# Fitting an antibody to an acidic patch on a VapC toxin

An aspartate stood at the centre of this site, between a run of nonpolar loop residues and an acidic helix. It belonged to a VapC family toxin from a type II toxin-antitoxin system of Verrucomicrobiae, and the binder was an antibody Fv. All structures and binding effects here were predicted, not measured, and may be mistaken.

Target sequence: MKVLVDSHIAVWWLDDPSRLSQRAREVIADPANEVFLSAATVWELGLKIAKGKLLMPVDFTDVLREDGFSDLPITVDHANASIHLPRHHGDPFDRLLIAQAIVDDLVLITRDAAMFEYELALLKG

Starting antibody: VH: EVKLVESGEGLVKPGGSLKLSCAASGFDFSRKIMSWVRQTPEKRLDWVAYISGSGDYIYYADTVKGRFTISRDNARNTLYLQMSSLKSEDTAMYYCTRGRTPGLSSAFAVWGTGTTVTVSS VL: DIVMTQSQKFMSTSVGDRVSVTCKASQNVKKYLAWYQQKSGQSPKVVIYSASNRYSGVPDRFTGSGSGTDFTLTISNVQSEDLAEYFCHQSLQFPWTFGGGTKLEIK

This is the structural model for those sequences.
């Protein structure tokens, strides 16, 4: 399956995988699945690290790539889709992830209840 | 079998140059973060340089920045360290390491056998 | 730079004892800490990663603990083959830095 992780899921995978649901761990760990890391997530986490709001290694993107995560760039289609989302979630990074999952037909792994208000394939993280 | 073998040992004068190589086998080299770590005669361990699997992201310790260049050839499964403007404080055993494994929080899980660089007038 | 301090340069112990090697970070590194063992004439080998996780093949008598700034490697039931130098290493922030090492001697 093709999955997209949100920022919290990515952080927990790197920092403490025991905080993830058993199903999320199994899906991310299975080499048969394509696991994507969004440019939106890299940007959000990078900003938090730079501001001192998050203690994480600055090379986290390289670590995730080493684990087999694939880059997911933000396209104009992703940006347009995010603008037109119903307003269940106000965070621009999360709105981009939702849009990317819809446009690219990805299963979004998340624990955020607001994400479940949208019509897309979800897996509780 | 996962294996890292360094080569290029040498005795050089201050200001000289030397290129180290590290042959990797037993794993998918092109996907792995690699580093050079050195151990001084006093047994101090110093991280020297880091290169991402793709080669696009590179970091250096301040003490070697501008003098050392890390590079990789993924087709030949080989890591390099080009050293120039060598100083006596660069005298050390140089290890090739496979760094940062997902979920391991940046442990150097694989170390080579090391190659010696001596900088002496 | 994050300075890693191992205040004890040498420790002497006997087979069967319990010994603790300490490491202090100059600032919070969360759990981004590893311990390495180096026997004379050998390359370092990872023992503990993520502060408390034993690397594959490491005996149960090796235990890592701590988070943030204060870290401990505990060796219970010390064996003669545990004669080595032990280094801590932080990987939160570049430059990655090591402690100065603690040499464990067996009486």
């Amino acid at each position: 399956m093709k999955v997209l992780v949100d920022s919290h899921i990515a952080v927990w995978w790197l920092d403490d995988p025991s905080r993830l649901s058993q199903r999320a761990r199994e899906v991310i760990a299975d080499p048969a699945n394509e696991v994507f890391l969004s440019a939106a997530t890299v940007w959000e986490l990078g900003l938090k690290i730079a501001k001192g709001k998050l203690l994480m290694p600055v090379d986290f993107t390289d670590v995730l790539r080493e684990d087999g995560f694939s880059d997911l760039p933000i396209t104009v289609d992703h940006a347009n889709a995010s603008i037109h989302l119903p307003r269940h979630h106000g965070d621009p990074f999360d709105r981009l992830l939702i849009a990317q999952a819809i446009v690219d037909d990805l299963v979004l792994i998340t624990r955020d209840a607001a994400m479940f208000e949208y019509e897309l394939a979800l897996l509780k993280g | 079998e996962v294996k890292l073998v360094e080569s290029g040992e040498g005795l050089v004068k201050p200001g000289g140059s030397l290129k180290l190589s590290c042959a990797a086998s037993g794993f998918d080299f092109s996907r792995k973060i690699m580093s050079w770590v050195r151990q001084t005669p006093e047994k101090r361990l110093d991280w020297v340089a880091y290169i991402s699997g793709s080669g696009d992201y590179i970091y250096y310790a301040d003490t070697v920045k501008g003098r050392f260049t890390i590079s990789r050839d993924n087709a030949r499964n080989t890591l390099y360290l080009q050293m120039s403007s060598l100083k006596s404080e660069d005298t050390a055993m140089y290890y090739c390491t496979r760094g940062r494994t997902p979920g391991l929080s940046s442990a150097f899980a694989v170390w080579g056998t090391g190659t010696t660089v001596t900088v002496s007038s | 730079d994050i300075v890693m301090t191992q205040s004890q340069k040498f420790m002497s112990t006997s087979v069967g004892d319990r010994v603790s090697v300490t490491c202090k970070a100059s600032q919070n590194v969360k759990k981004y800490l590893a311990w390495y063992q180096q026997k004379s004439g050998q390359s370092p080998k990872v023992v503990i990663y993520s502060a408390s996780n034993r690397y594959s093949g490491v005996p149960d008598r090796f235990t890592g603990s701590g988070s943030g700034t204060d870290f401990t490697l505990t060796i219970s039931n010390v064996q003669s083959e545990d004669l080595a130098e032990y280094f801590c290493h932080q990987s939160l922030q570049f430059p990655w830095t090591f402690g100065g090492g603690t040499k464990l001697e067996i009486k």

Numbering runs sequentially along each chain. The aspartate, target Asp59, initially met heavy-chain Tyr50 and Arg100. Heavy-chain Ile33 rested on the acidic helix, while the light chain covered target Asp15 and the loop from Leu55 to Val58.

## The heavy-chain loops and the target's nonpolar loop

With heavy-chain L104Y, the complex was expected to be about as stable as before. Neither leucine nor tyrosine held a steady target contact from this CDR-H3 position, so the ring apparently had nothing to work with. The starting antibody remained the current lead.

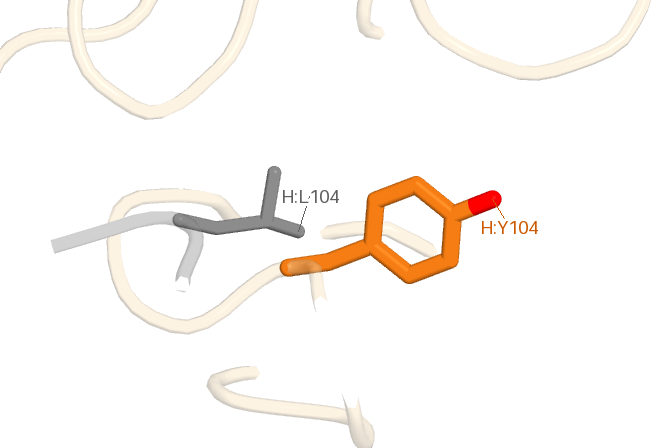
Heavy-chain L104Y, with the old side chain gray and the new one orange; target residues, blue in close-ups, are too distant to appear here. The close-ups each come from a single predicted structure, whose polar contacts are dashed; only those that persist from model to model count as bonds in the text.

Heavy-chain I33Y, compared with the current lead, was predicted to reduce affinity. In CDR-H1, isoleucine had lain against target Asp62 and Val63. Tyrosine kept the backbone hydrogen bond to target Glu66 but leaned on that residue instead. Heavy-chain Arg100 also traded its salt bridge with target Asp59 for one with Asp67. The ring may have fitted the helix poorly, and it was dropped.

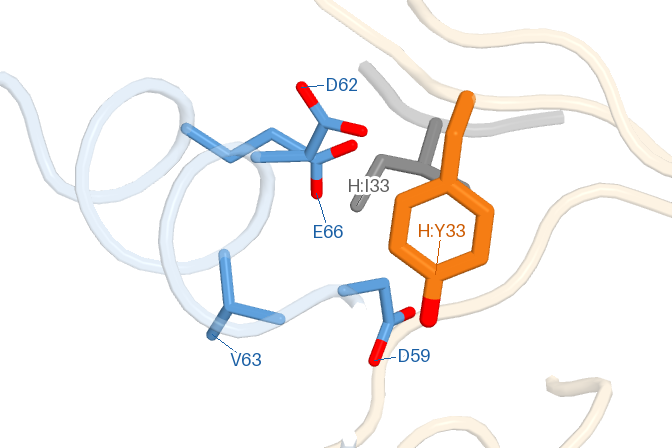
Heavy-chain I33Y with target Asp59, Asp62, Val63 and Glu66.

With light-chain L92W, affinity was expected to fall sharply. Like leucine, tryptophan in this CDR-L3 position touched target Leu55, Met56 and Pro57. Nearby, however, light-chain Lys30 and Tyr32 lost their polar bonds to target Asp15, and light-chain Asn28 left target Leu55. The bulky indole probably displaced CDR-L1, and leucine stayed.

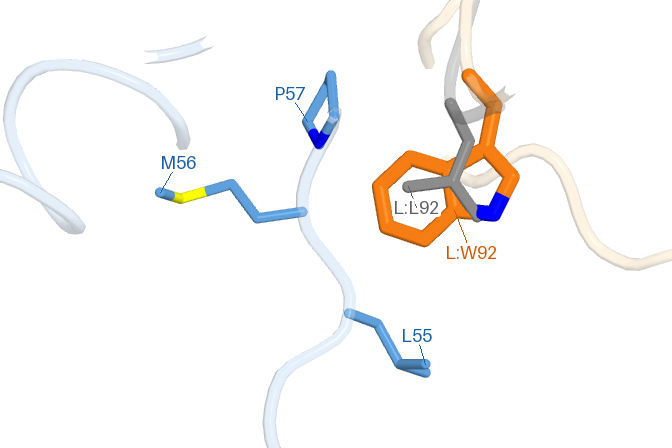
Light-chain L92W with target Leu55, Met56 and Pro57.

## CDR-H2, CDR-H3 and the acidic helix

The prediction for heavy-chain Y57N read as affinity-enhancing. Tyrosine in CDR-H2 had only grazed target Asp62 and Arg65, whereas asparagine settled against Asp62 and hydrogen-bonded to it. A short amide seemed better placed to reach that carboxylate than a long phenol. This mutant became the current lead.

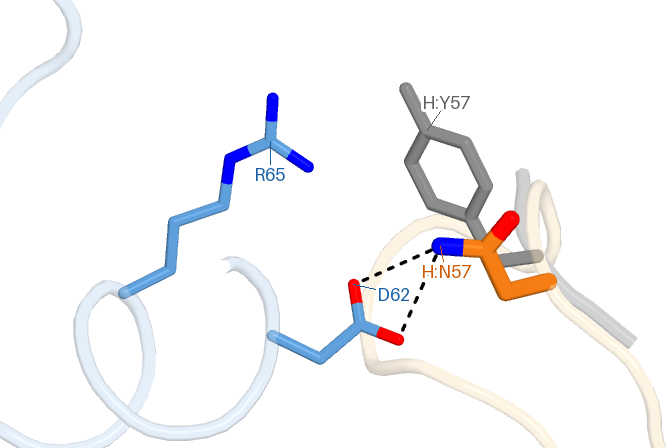
Heavy-chain Y57N with target Asp62 and Arg65.

When introduced together, heavy-chain I33S/S52T/D56L/S105Q impaired modelled binding. Heavy-chain Ser33 gave up isoleucine's hold on the helix, and heavy-chain Tyr50 lost its hydrogen bond to target Asp62. Of the other new residues, Thr52 still touched target Asp62, Leu56 stayed out of contact, and Gln105 gained a hydrogen bond to the backbone of target Leu14. Losing isoleucine was a plausible cause, though it was not isolated. The set was discarded.

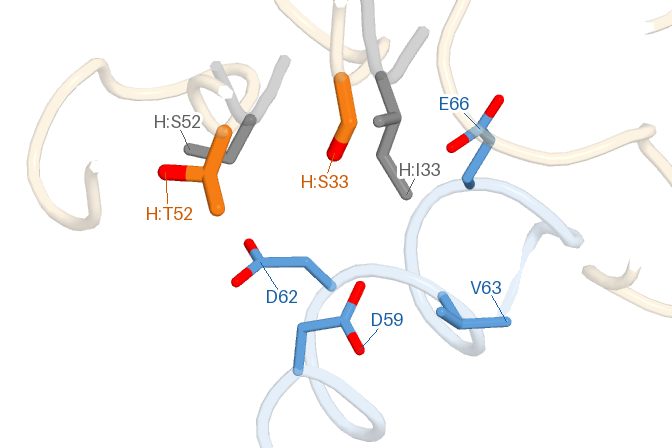
Heavy-chain I33S/S52T with target Asp59, Asp62, Val63 and Glu66.

The heavy-chain R100F mutant was weighed against the current lead, and its predicted binding was judged equivalent. By now this CDR-H3 arginine merely brushed target Glu66, and phenylalanine found no steady partner. Heavy-chain Leu104 gained nonpolar contacts while light-chain Lys30 lost its salt bridge, changes that may have cancelled. Arginine was retained.

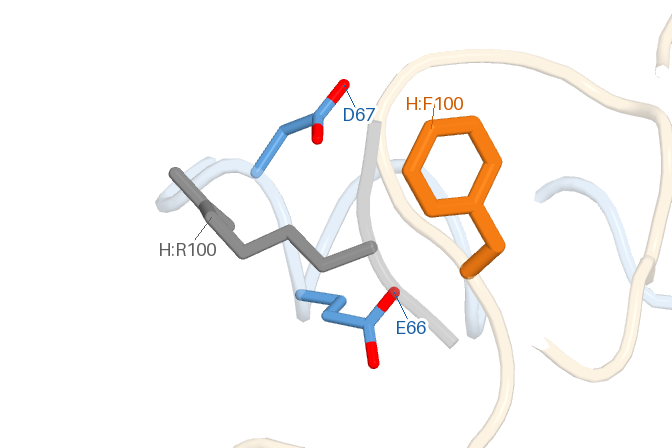
Heavy-chain R100F with target Glu66 and Asp67.

Once the binder acquired heavy-chain T101G/P102Q/S105L/S106R, the complex was predicted to be more stable. These CDR-H3 positions had scarcely reached the target. Now Leu105 lay against target Asp15 and Pro17, Arg106 formed a salt bridge with target Asp59, and Gly101 and Gln102 skimmed the acidic helix. Added packing and complementary charge probably helped, although no single substitution could take the credit. All four were carried forward.

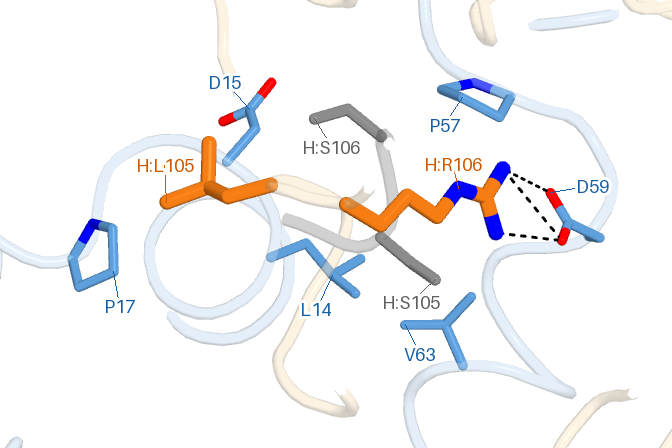
Heavy-chain S105L/S106R, with the old binder laid onto the new pose, near target residues including Asp15, Pro17 and Asp59.

## Around target Asp15, Val58 and Val63

Relative to the current lead, light-chain K30F was predicted to lower affinity. This CDR-L1 lysine had formed a salt bridge with target Asp15, hydrogen-bonded to the backbone of target Leu55 and rested against that leucine. Phenylalanine preserved only the packing, and light-chain Tyr32 also let go of Asp15. A new salt bridge from light-chain Lys31 to that aspartate apparently fell short of compensating, so lysine stayed.

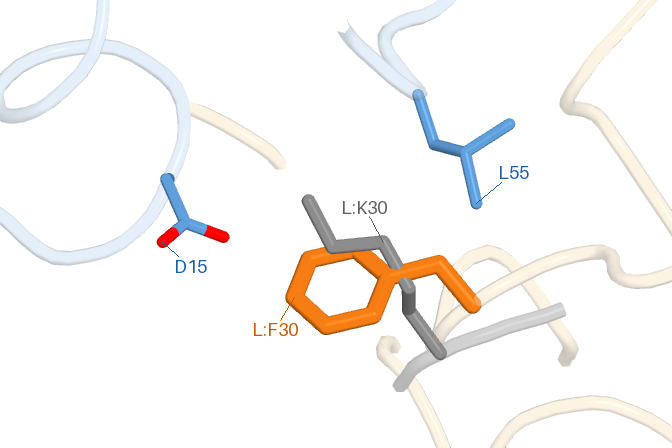
Light-chain K30F with target Asp15 and Leu55.

In the case of light-chain F94D, computed affinity decreased. The CDR-L3 ring had covered target Val58 and Asp59, but aspartate hardly reached the valine. It removed nonpolar surface and brought a negative charge towards an acidic site, either of which could have hurt. The substitution was set aside.

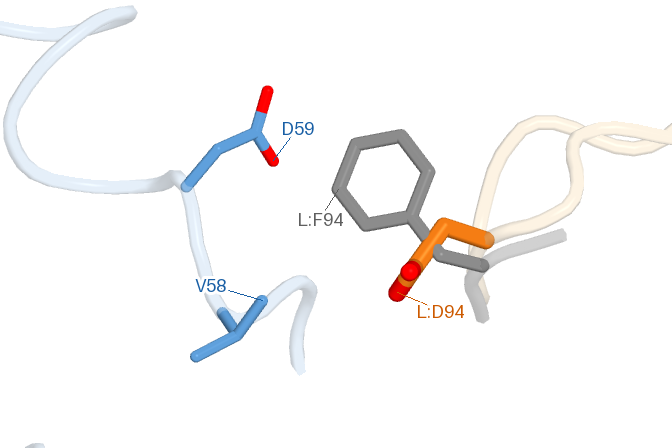
Light-chain F94D with target Val58 and Asp59.

Heavy-chain Y59N was classed by the prediction as affinity-reducing. This CDR-H2 tyrosine had also leaned on target Val58, and asparagine made no lasting contact, so tyrosine was kept. The same exchange had helped at heavy-chain position 57, presumably because the partner there was a carboxylate, which can accept a hydrogen bond as a valine side chain cannot.

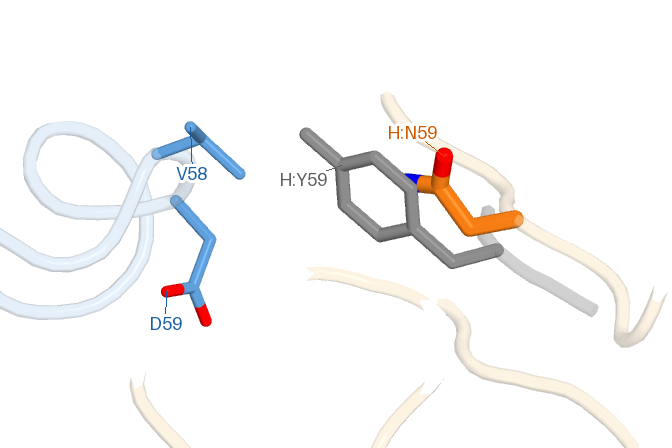
Heavy-chain Y59N with target Val58 and Asp59.

Placed in the current lead, heavy-chain I33N weakened predicted binding. Asparagine kept contact with target Asp62 and Glu66 and even added a hydrogen bond to the Asp62 backbone, but it lost target Val63. Tyrosine and serine had lost that contact too, suggesting that a nonpolar fit against the valine mattered. Isoleucine remained.

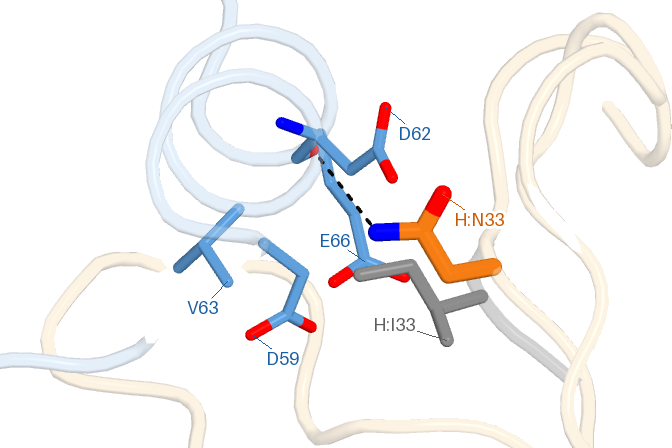
Heavy-chain I33N with target Asp59, Asp62, Val63 and Glu66.

## CDR-H3 and its neighbouring loops

Set against the current lead, the heavy-chain G99R mutant was judged better in modelled binding. Glycine at the base of CDR-H3 had offered no steady contact, whereas arginine formed a salt bridge with target Asp59. Heavy-chain Arg106 gained one with target Glu66, and heavy-chain Gln102 met target Trp13 and hydrogen-bonded to its backbone. The extra positive charge seemed to let the loop engage more of the acidic surface, and this mutant became the current lead.

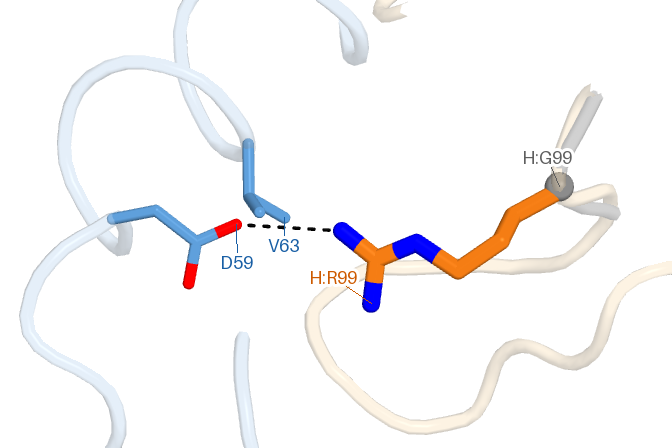
Heavy-chain G99R with target Asp59 and Val63.

Given heavy-chain R106H, the complex was expected to be less stable. Arginine had bridged to target Glu66 and Asp67. Histidine, shorter and mostly neutral, instead touched target Pro57 and hydrogen-bonded to Asp59. Heavy-chain Gln102 and Leu104 lost their hydrogen bonds to the target backbone, so arginine may also have held the loop in position. It was retained.

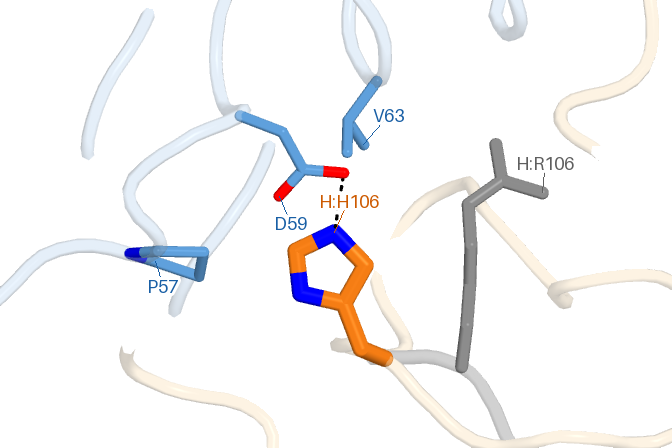
Heavy-chain R106H, with the old binder laid onto the new pose, near target Pro57, Asp59 and Val63.

Heavy-chain R31T/Q102K/L104I with light-chain K30L was predicted to reduce affinity relative to the current lead. Heavy-chain position 31 remained peripheral, heavy-chain Lys102 lost the hydrogen bond to target Trp13, and heavy-chain Ile104 kept most of leucine's contacts. Light-chain Leu30, like phenylalanine earlier, still touched target Leu55 but forfeited lysine's polar bonds. Heavy-chain Asp56 also came near the like-charged target Asp62, though it paired with target Arg65. The causes could not be separated, and none of these substitutions was kept.

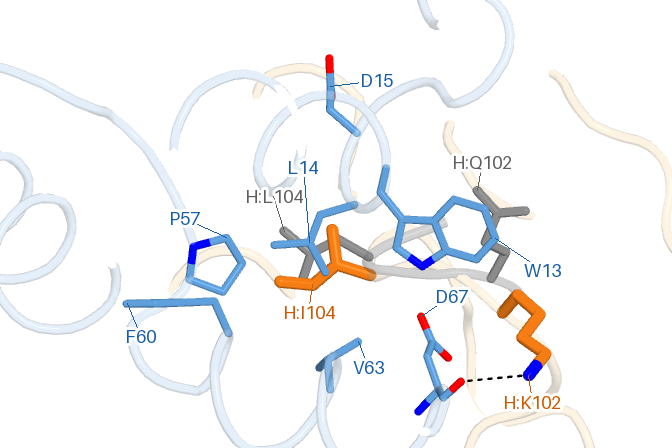
Heavy-chain Q102K/L104I with target residues including Trp13, Leu14, Pro57 and Phe60.

## The interface as a whole

The best design carried heavy-chain Y57N/G99R/T101G/P102Q/S105L/S106R and an unchanged light chain. Its predicted binding was far better than the starting antibody's, and its interface was modelled with confidence.

Final antibody: VH: EVKLVESGEGLVKPGGSLKLSCAASGFDFSRKIMSWVRQTPEKRLDWVAYISGSGDNIYYADTVKGRFTISRDNARNTLYLQMSSLKSEDTAMYYCTRRRGQGLLRAFAVWGTGTTVTVSS VL: DIVMTQSQKFMSTSVGDRVSVTCKASQNVKKYLAWYQQKSGQSPKVVIYSASNRYSGVPDRFTGSGSGTDFTLTISNVQSEDLAEYFCHQSLQFPWTFGGGTKLEIK

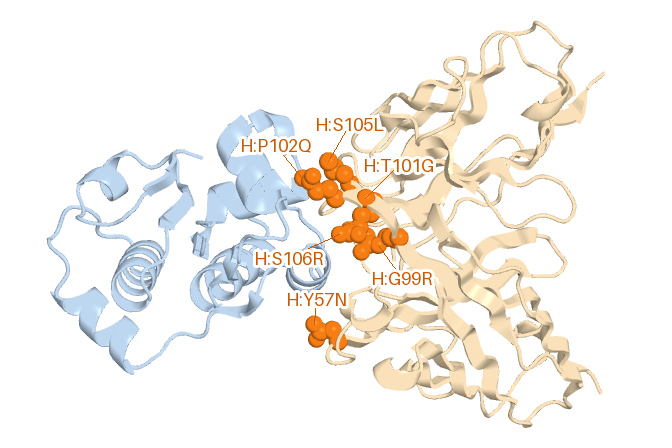
The final complex, with the target pale blue, the binder pale orange and side chains that differ from the start as orange spheres.

The predictions favored positive charge placed within reach of the target's carboxylates: heavy-chain Arg99 at Asp59, heavy-chain Arg106 at Glu66 and Asp67, and light-chain Lys30 at Asp15. Target Asp62 suited a short hydrogen-bond donor, heavy-chain Asn57. For packing, they favored medium aliphatic side chains, with heavy-chain Ile33 on target Val63 and light-chain Leu92 on the nonpolar loop, plus aromatic rings at heavy-chain 59 and light-chain 94 against target Val58. Heavy-chain Gln102, Leu104 and Leu105 extended the interface onto the target helix bearing Trp13, though their separate contributions were not established. The predictions argued against large rings at heavy-chain 33 or light-chain 92, small polar or acidic residues facing the target's valines, and neutral replacements for side chains that held salt bridges.